Scientist: The target is the DUF4142 domain-containing protein from Hymenobacter: MLSSSYRTVALWGSLLALAAACSPEQSQKDPVAEAQFQNEKRIGDENVTKKQERDAEFMVEAASDGLLEVELGRLAQQKATQPAVKNFGQHMATQHAEANAALKTLAEQKGLVLPASLGRDQQETYRKLSGLTGSQFDKAYMDLMVDDHKKDVDEFEDMSEDAYDGDIRGFAAKYAPVLKQHLEMAEQVNDQVEKLP

The starting nanobody, numbered sequentially along its chain, is: EVQLVESGGGLVQPGGSLRLSCAASGYRFERYDFGWYRQAPGKGREFVAAIDAGGGTDYADSVKGRFTISRDNSKNTVYLQMNSLRAEDTAVYYCAAGHEYRPKWDYWGQGTQVTVSS

This is the structural model for those sequences.
């Protein structure tokens, strides 16, 4: 099957537009999965501890969550009906972009790969929210933002104590209070939008 | 944080029934999808059943017709009614939760053991 195998692989490679990819098909199509795969490969080659694997997972999750927070914040500025939700979205887009830049610098220092764009699941979240209109958008966005920030606060607080790498621990400690402030803001705005018809 | 606590596991004879419960706490239960997964010794975790925030359900083929997932928003609890149990249903059963707008199971319980044996 030389012509079909090579042309199918070349057509599949060309159709997929994947350059030098040796990862599984799903990791090639999902930036989050690709970052996880590259970090696991590098960590496994160095025979490192489970704590170092946990550090890499945290960095990838923090990066992917931060990318989504920026995109959803921009979406809220466009779509939200309530000024409080628009203002919250602006804060999310601005502050998570700043945190993302700091995280990127840290990852470069540690030789960790971060996703550069939204993963597949996050693209689906974006699409679902984009399909909502009126107050249903405001309610769904703010409810999701409370959930996301509760998860993020818990994760950053845990890693501020448990991360193997001291700089990663320090990053988590620095941003946990910022995320907690975001959570409190999200809860206040969410209380307002729950009243909407 | 969302927390999930499973209960209701135990030892049961083939053909018997069990009802598992997953008590959820933390944030607005009605906004979450829930799932049941199981893991037999030496095997990977496998999907059993799911229920979305709107009450829609899905089941693995191996349990369809025998298991029923349900939710009670007033009690913040998800149930798995397991009927006509078989030896191959023996596993640790895990409850999972994810926000309805995030297609990901972010929250997991500690599991409850179900053993089907004569």
């Amino acid at each position: 099957m030389l012509s079909s195998s090579y042309r199918t692989v070349a057509l599949w490679g060309s159709l997929l537009a994947l350059a030098a990819a040796c990862s599984p098909e799903q990791s090639q199509k999902d930036p989050v999965a690709e970052a996880q795969f590259q970090n696991e490969k590098r960590i496994g080659d160095e025979n490192v501890t489970k704590k170092q694997e946990r550090d890499a997972e945290f960095m990838v999750e923090a990066a992917s969550d931060g990318l989504l927070e920026v995109e959803l914040g921009r979406l809220a500025q466009q779509k939200a009906t309530q000024p409080a939700v628009k203002n919250f979205g602006q804060h999310m887009a601005t502050q998570h972009a700043e945190a993302n830049a700091a995280l990127k610098t840290l990852a470069e220092q540690k030789g960790l790969v971060l996703p550069a764009s939204l993963g597949r699941d996050q693209q689906e979240t974006y699409r679902k929210l984009s399909g909502l209109t009126g107050s249903q958008f405001d309610k769904a966005y703010m409810d999701l933002m409370v959930d996301d920030h509760k998860k993020d606060v818990d994760e950053f607080e845990d890693m501020s104590e448990d991360a193997y790498d001291g700089d990663i621990r320090g990053f988590a400690a620095k941003y946990a209070p910022v995320l907690k402030q975001h959570l409190e803001m999200a809860e206040q705005v969410n209380d307002q939008v729950e009243k909407l018809p | 944080e969302v927390q999930l606590v499973e209960s209701g596991g135990g030892l049961v004879q083939p053909g018997g029934s069990l009802r598992l419960s997953c008590a959820a706490s933390g944030y607005r239960f009605e906004r979450y999808d829930f799932g049941w997964y199981r893991q037999a010794p030496g095997k990977g975790r496998e999907f059993v059943a799911a229920i979305d925030a709107g009450g829609g359900t899905d089941y693995a083929d191996s349990v369809k017709g025998r298991f029923t997932i349900s939710r009670d928003n007033s009690k913040n609890t998800v149930y798995l009614q397991m009927n006509s149990l078989r030896a191959e249903d023996t596993a640790v059963y895990y409850c999972a939760a994810g926000h309805e707008y995030r297609p990901k199971w972010d929250y997991w319980g500690q599991g409850t053991q179900v053993t089907v044996s004569s």

All structures and binding outcomes here are computed, not measured.

What does R102L+P103Y do in the binder's CDR3?

Colleague: Predicted binding is far weaker. In the parent, Arg102 forms salt bridges with target Asp147 and Asp148, while Pro103 rests against target Asp121 and Glu124. Leucine cannot pair with those acids, a plausible cost, but the variant cannot be placed reliably, so its contacts are unknown.

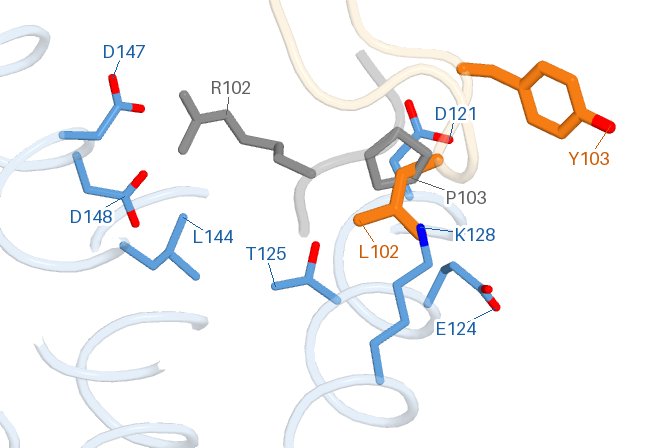
R102L+P103Y laid onto the parent's pose near target Asp121, Glu124, Asp147 and Asp148, with old side chains gray, new ones orange and target residues blue. Throughout, dashed lines are the polar contacts of just the one model drawn; a bond that most other predictions lack is treated as absent in the text.

Scientist: What about E100Y+Y101L, in the same loop?

Colleague: The prediction is about level, so the parent stays. Glu100 only grazes target Lys128, whereas Tyr100 makes a backbone hydrogen bond to it. Leu101 keeps tyrosine's contacts with target Thr125, Lys128 and Ala140, trading Leu132 for Leu129 and Leu144. Elsewhere, binder Asp52 gains a hydrogen bond to target Leu2's backbone, and binder Arg31 loses its salt bridge to target Asp143.

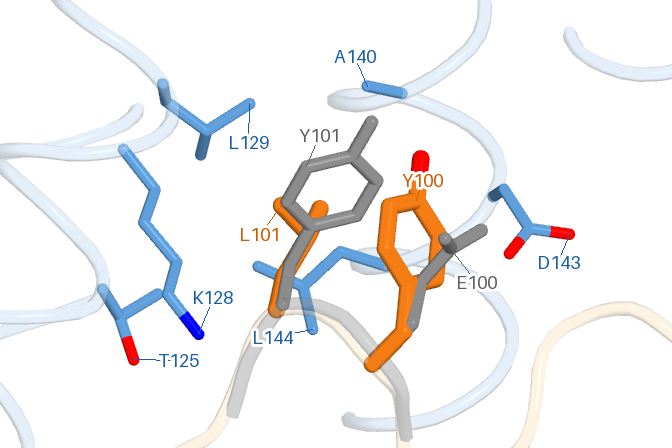
E100Y+Y101L near target Lys128, Leu129 and Leu144, with the old binder laid onto the new pose.

Scientist: And R31H+Y101L?

Colleague: That comes out ahead in the prediction and becomes the parent. In CDR1, His31 lies against target Asp143 without arginine's salt bridge. Leu101 again reaches target Leu129, Ala140 and Leu144, a nonpolar helical patch that should suit leucine. Neither substitution is tested alone, so the credit belongs to the pair.

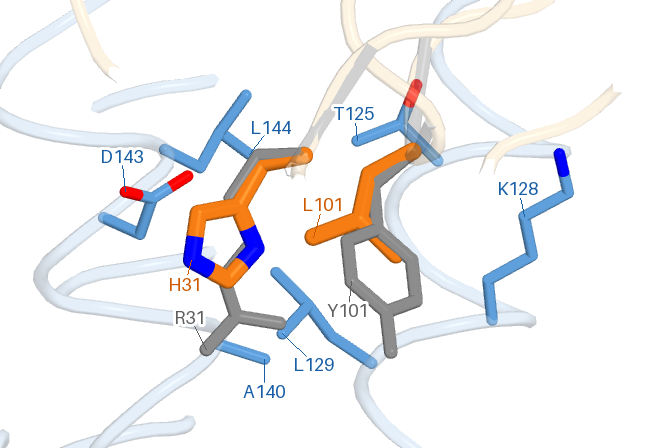
R31H+Y101L near target Leu129, Asp143 and Leu144, with the old binder laid onto the new pose.

Scientist: How does W105F fare?

Colleague: It is a predicted gain and is carried forward. This CDR3 tryptophan touches target Tyr6 and Val9, while phenylalanine touches only Tyr6. The smaller ring may fit more easily, though the contacts alone don't explain the improvement.

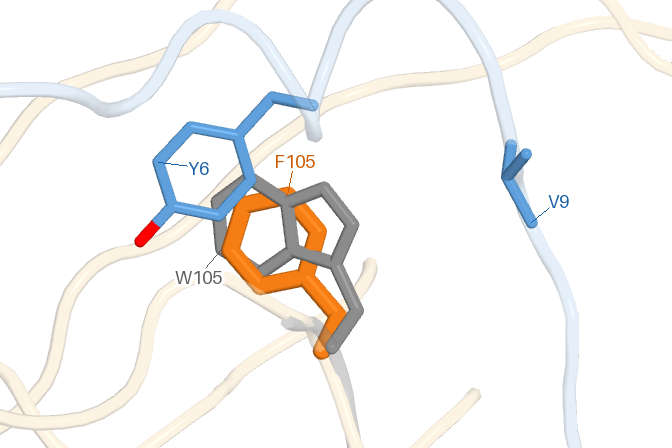
W105F beside target Tyr6 and Val9.

Scientist: What happens with G56D in CDR2?

Colleague: Predicted binding is essentially unchanged, and Gly56 stays. Either residue merely brushes target Leu2, so the added charge seems to have little to act on.

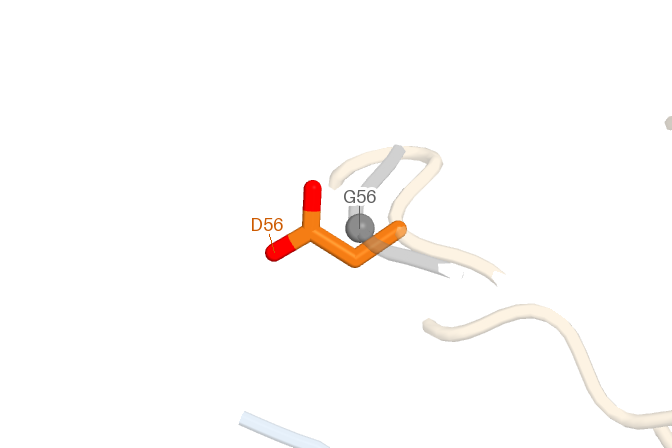
G56D, with no target residue near enough to draw.

Scientist: And Y59L, also in CDR2?

Colleague: It ties with the parent in the prediction and is set aside. Both residues hydrogen-bond to target Arg7 through their backbone, which probably makes the side chain unimportant.

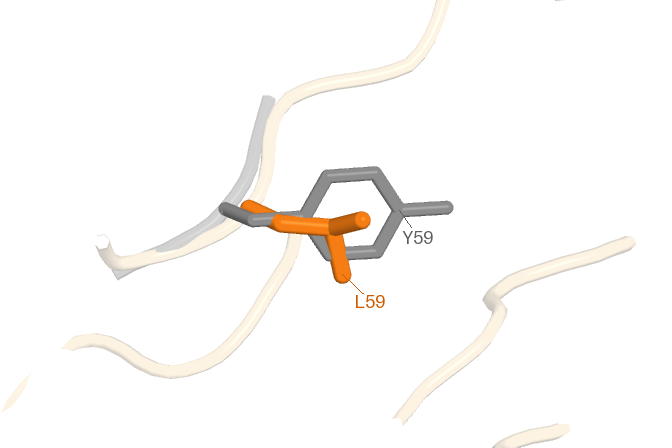
Y59L, with no target residue within drawing range.

Scientist: What does I51L+R102Y give?

Colleague: This variant is expected to be a weaker binder. Position 51 in CDR2 hardly meets target Leu2 either way. Tyr102 lies against target Thr125, Leu144 and Asp148 and hydrogen-bonds to Asp148, but arginine's salt bridges are gone. Binder Asp106 also loses contact with target Lys151. The missing positive charge is the likelier cause, although the pair cannot establish that.

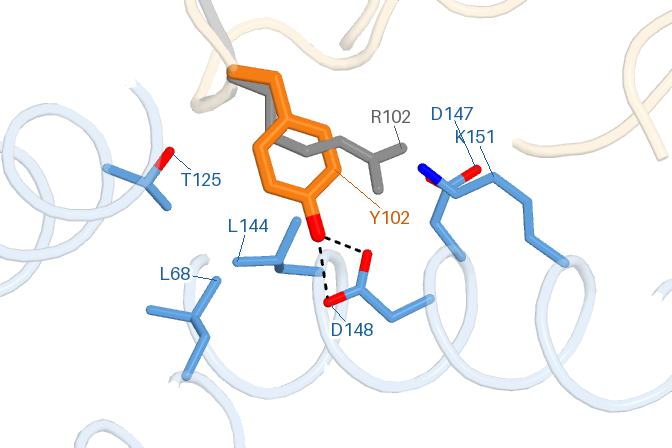
R102Y among target Thr125, Leu144, Asp147 and Asp148.

Scientist: How about R28Y+D52N?

Colleague: It falls far behind in the prediction. In CDR1, Arg28's salt bridges to target Asp143 and Glu194 give way to tyrosine hydrogen bonds with Asn190 and Glu194. In CDR2, Asp52 holds the target's Met1 backbone and touches Leu2, whereas Asn52 finds no lasting partner. The binder also shifts, and its Tyr27 loses target Asp143 and Asp147. Removing either charge could be responsible.

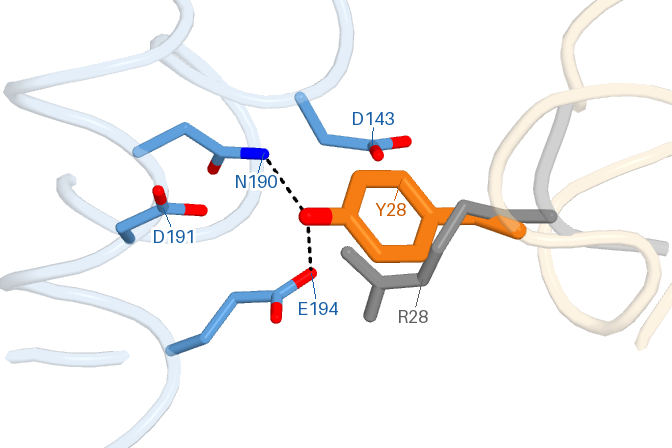
R28Y near target Asp143, Asn190, Asp191 and Glu194.

Scientist: What comes of Y27F+G98K?

Colleague: Predicted binding is stronger, making this the new parent. The local contacts don't explain why. Tyr27 in CDR1 hydrogen-bonds to target Asp143 and Asn190, while Phe27 has no stable contact. In CDR3, Lys98 replaces an unengaged glycine and sits near the similarly charged target Lys128. The benefit may come from CDR1 resettling: binder Gly26 gains a backbone hydrogen bond to target Lys150, and binder Arg28 swaps its salt bridge from target Asp143 to Asp191.

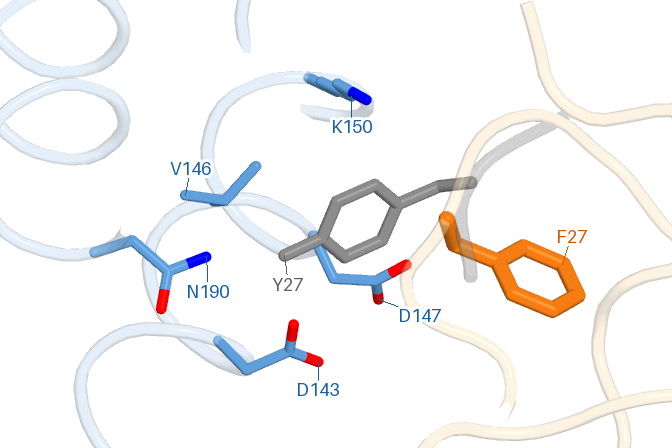
Y27F near target Asp143, Val146, Asp147, Lys150 and Asn190.

Scientist: And H31R+P103G?

Colleague: That is a predicted loss. In this parent, His31 touches target Lys139 and Asp143 and hydrogen-bonds to Glu194; arginine keeps only the Asp143 contact. Gly103 retains the backbone hydrogen bond to target Ser5 but gives up proline's packing against Asp121 and Glu124, and may loosen the loop. Either substitution could contribute.

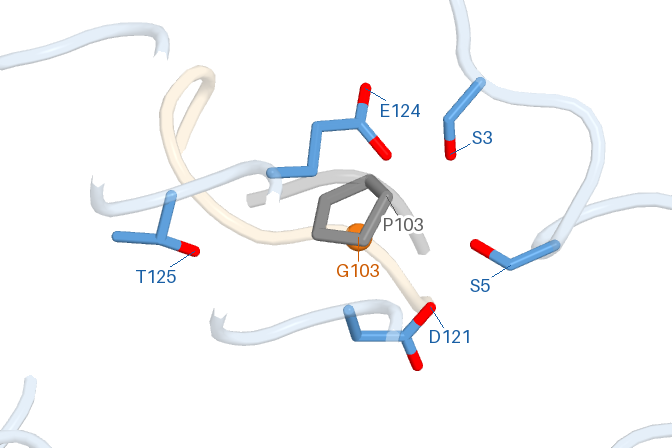
P103G near target Ser5, Asp121 and Glu124.

Scientist: What does P103L do by itself?

Colleague: It comes out behind in the prediction. Leucine touches target Asp121 but loses Glu124 and the bond to Ser5. Binder Asp33 and framework Tyr37 also lose contacts with the target's N-terminal segment. Proline's compact, rigid ring may hold CDR3 in a shape that supports the wider interface.

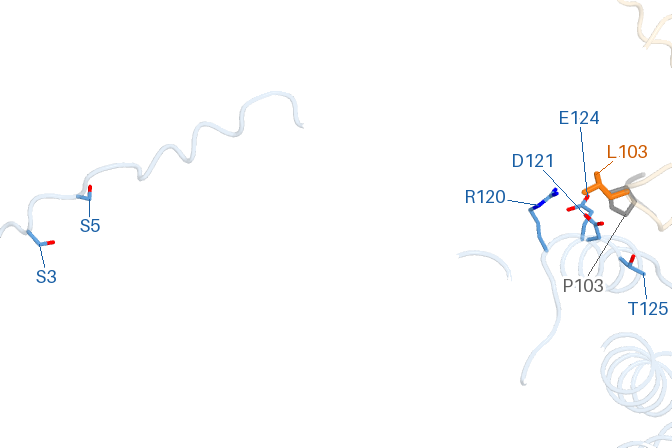
P103L beside target Ser5, Asp121 and Glu124.

Scientist: And in combination, as Y32M+P103L?

Colleague: Predicted binding is weaker than the parent's. Tyr32 in CDR1 lies against target Asp147 and hydrogen-bonds to it, while methionine, lacking a hydroxyl, scarcely reaches it. The binder shifts, and Leu103 touches both target Asp121 and Glu124, with its backbone bonding to Asp121 instead of Ser5. Since P103L is already unfavorable alone, the cost of Y32M is uncertain.

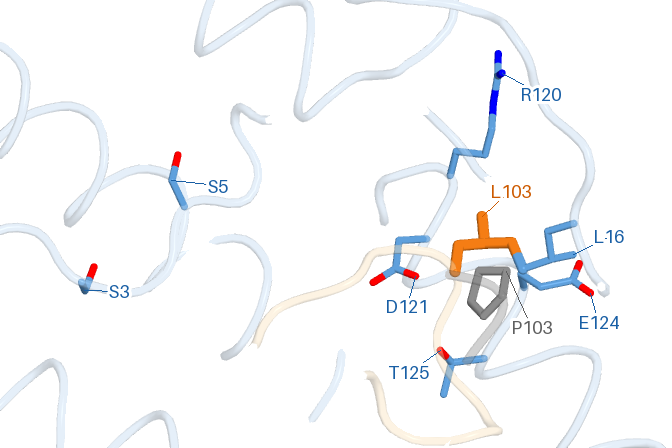
P103L in the paired variant, near target Ser5, Asp121 and Glu124.

Scientist: How does G54N+Y107R compare?

Colleague: It is expected to bind more weakly. Position 54 in CDR2 has no steady partner before or after. In CDR3, Tyr107 hydrogen-bonds to target Asp147 and lies against both Asp147 and Lys151. Arginine forms a salt bridge with Asp147 but loses the packing there, and brings positive charge beside Lys151. A neutral ring may suit this mixed-charge spot better, though the substitution isn't isolated.

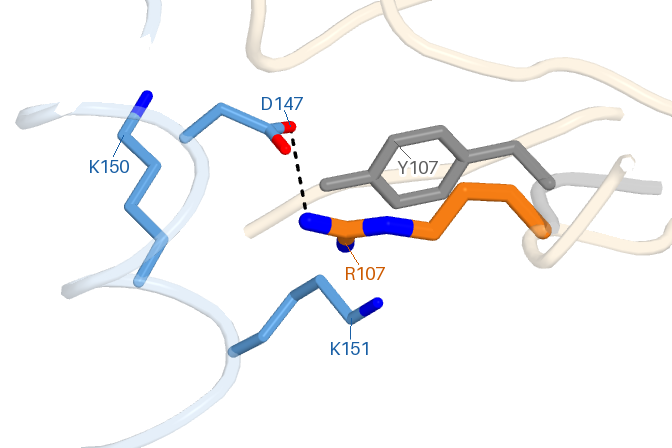
Y107R beside target Asp147, Lys150 and Lys151.

Scientist: What about Y59K+R102K?

Colleague: The prediction hardly moves, and the parent is retained. Lys59 keeps the backbone bond to target Arg7, as leucine does. Lys102 gives up arginine's packing against target Lys151 but preserves the Leu144 contact and the salt bridges to Asp147 and Asp148, suggesting that either positive side chain serves.

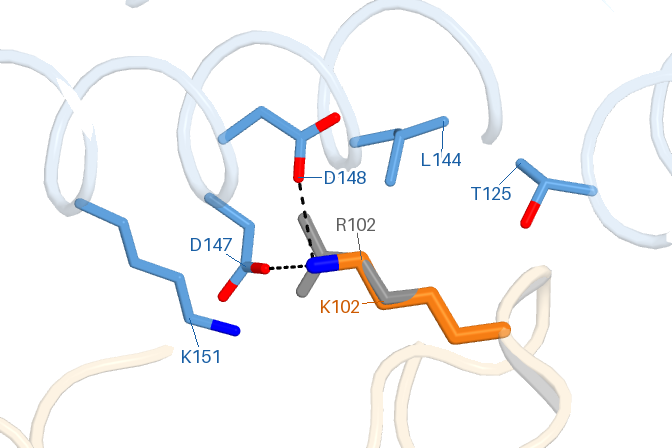
R102K near target Leu144, Asp147, Asp148 and Lys151.

Scientist: And R102Y alone?

Colleague: The result is a predicted loss. Tyrosine touches target Thr125 and Leu144 and hydrogen-bonds to Asp148, but that apparently cannot replace the salt bridges. Binder Asp33, Tyr37 and Arg45 also lose contacts with target Leu2, Tyr6 and Val9, respectively. Alongside the lysine variant, this points to charge as what position 102 supplies.

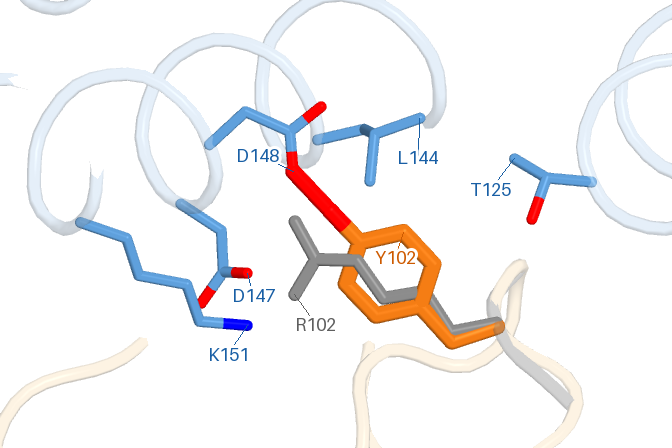
R102Y near target Thr125, Leu144, Asp147 and Asp148.

Scientist: What does T57S+D106L do?

Colleague: Predicted binding is much weaker. Ser57 in CDR2 loses only threonine's glancing contact with target Leu2. In CDR3, Asp106 forms a salt bridge with target Lys151, whereas leucine engages nothing consistently. Binder Asp33 and Tyr37 again lose their hold on the target's N-terminal segment. The broken salt bridge is the likelier cause, but the two effects aren't separated.

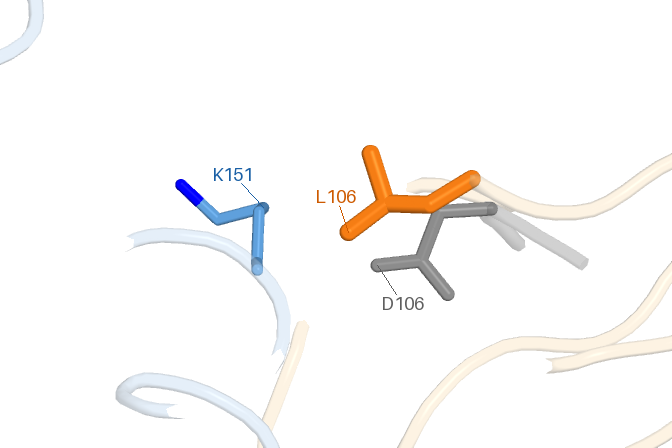
D106L beside target Lys151.

Scientist: Which design is best overall?

Colleague: The one carrying Y27F+R31H+G98K+Y101L+W105F. It is expected to be a far stronger binder than the start, and its interface is modelled with confidence. Its sequence is: EVQLVESGGGLVQPGGSLRLSCAASGFRFEHYDFGWYRQAPGKGREFVAAIDAGGGTDYADSVKGRFTISRDNSKNTVYLQMNSLRAEDTAVYYCAAKHELRPKFDYWGQGTQVTVSS

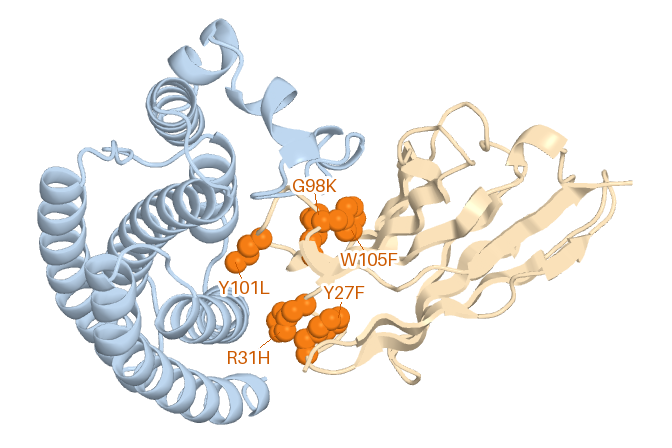
The final complex, with the target pale blue, the binder pale orange and side chains that differ from the start as orange spheres.

Scientist: So what does this target want from a binder?

Colleague: The predictions favor matching the charges along the target helix bearing Asp143, Asp147, Asp148 and Lys151. On the binder, that means arginine or lysine at 102 and aspartate at 106, with hydrogen bonds from Tyr32, His99 and Tyr107. In CDR1, Arg28 and His31 reach the target's acidic Asp191 and Glu194, respectively.

The favored CDR3 also has leucine at 101 on the nonpolar patch, proline at 103 and phenylalanine at 105. Phe105 joins CDR2 and framework residues, including Tyr37, Phe47 and Asp58, against the target's N-terminal segment. His31 with Leu101, and Phe27 with Lys98, are supported only as pairs. Binder positions 56 and 59 tolerate the substitutions tried, without predicted benefit.

The predictions argue against removing the positive charge at 102 or replacing Pro103. On the less direct evidence of paired substitutions, they also discourage neutralizing Arg28, Asp52 or Asp106, or exchanging Tyr107 for arginine.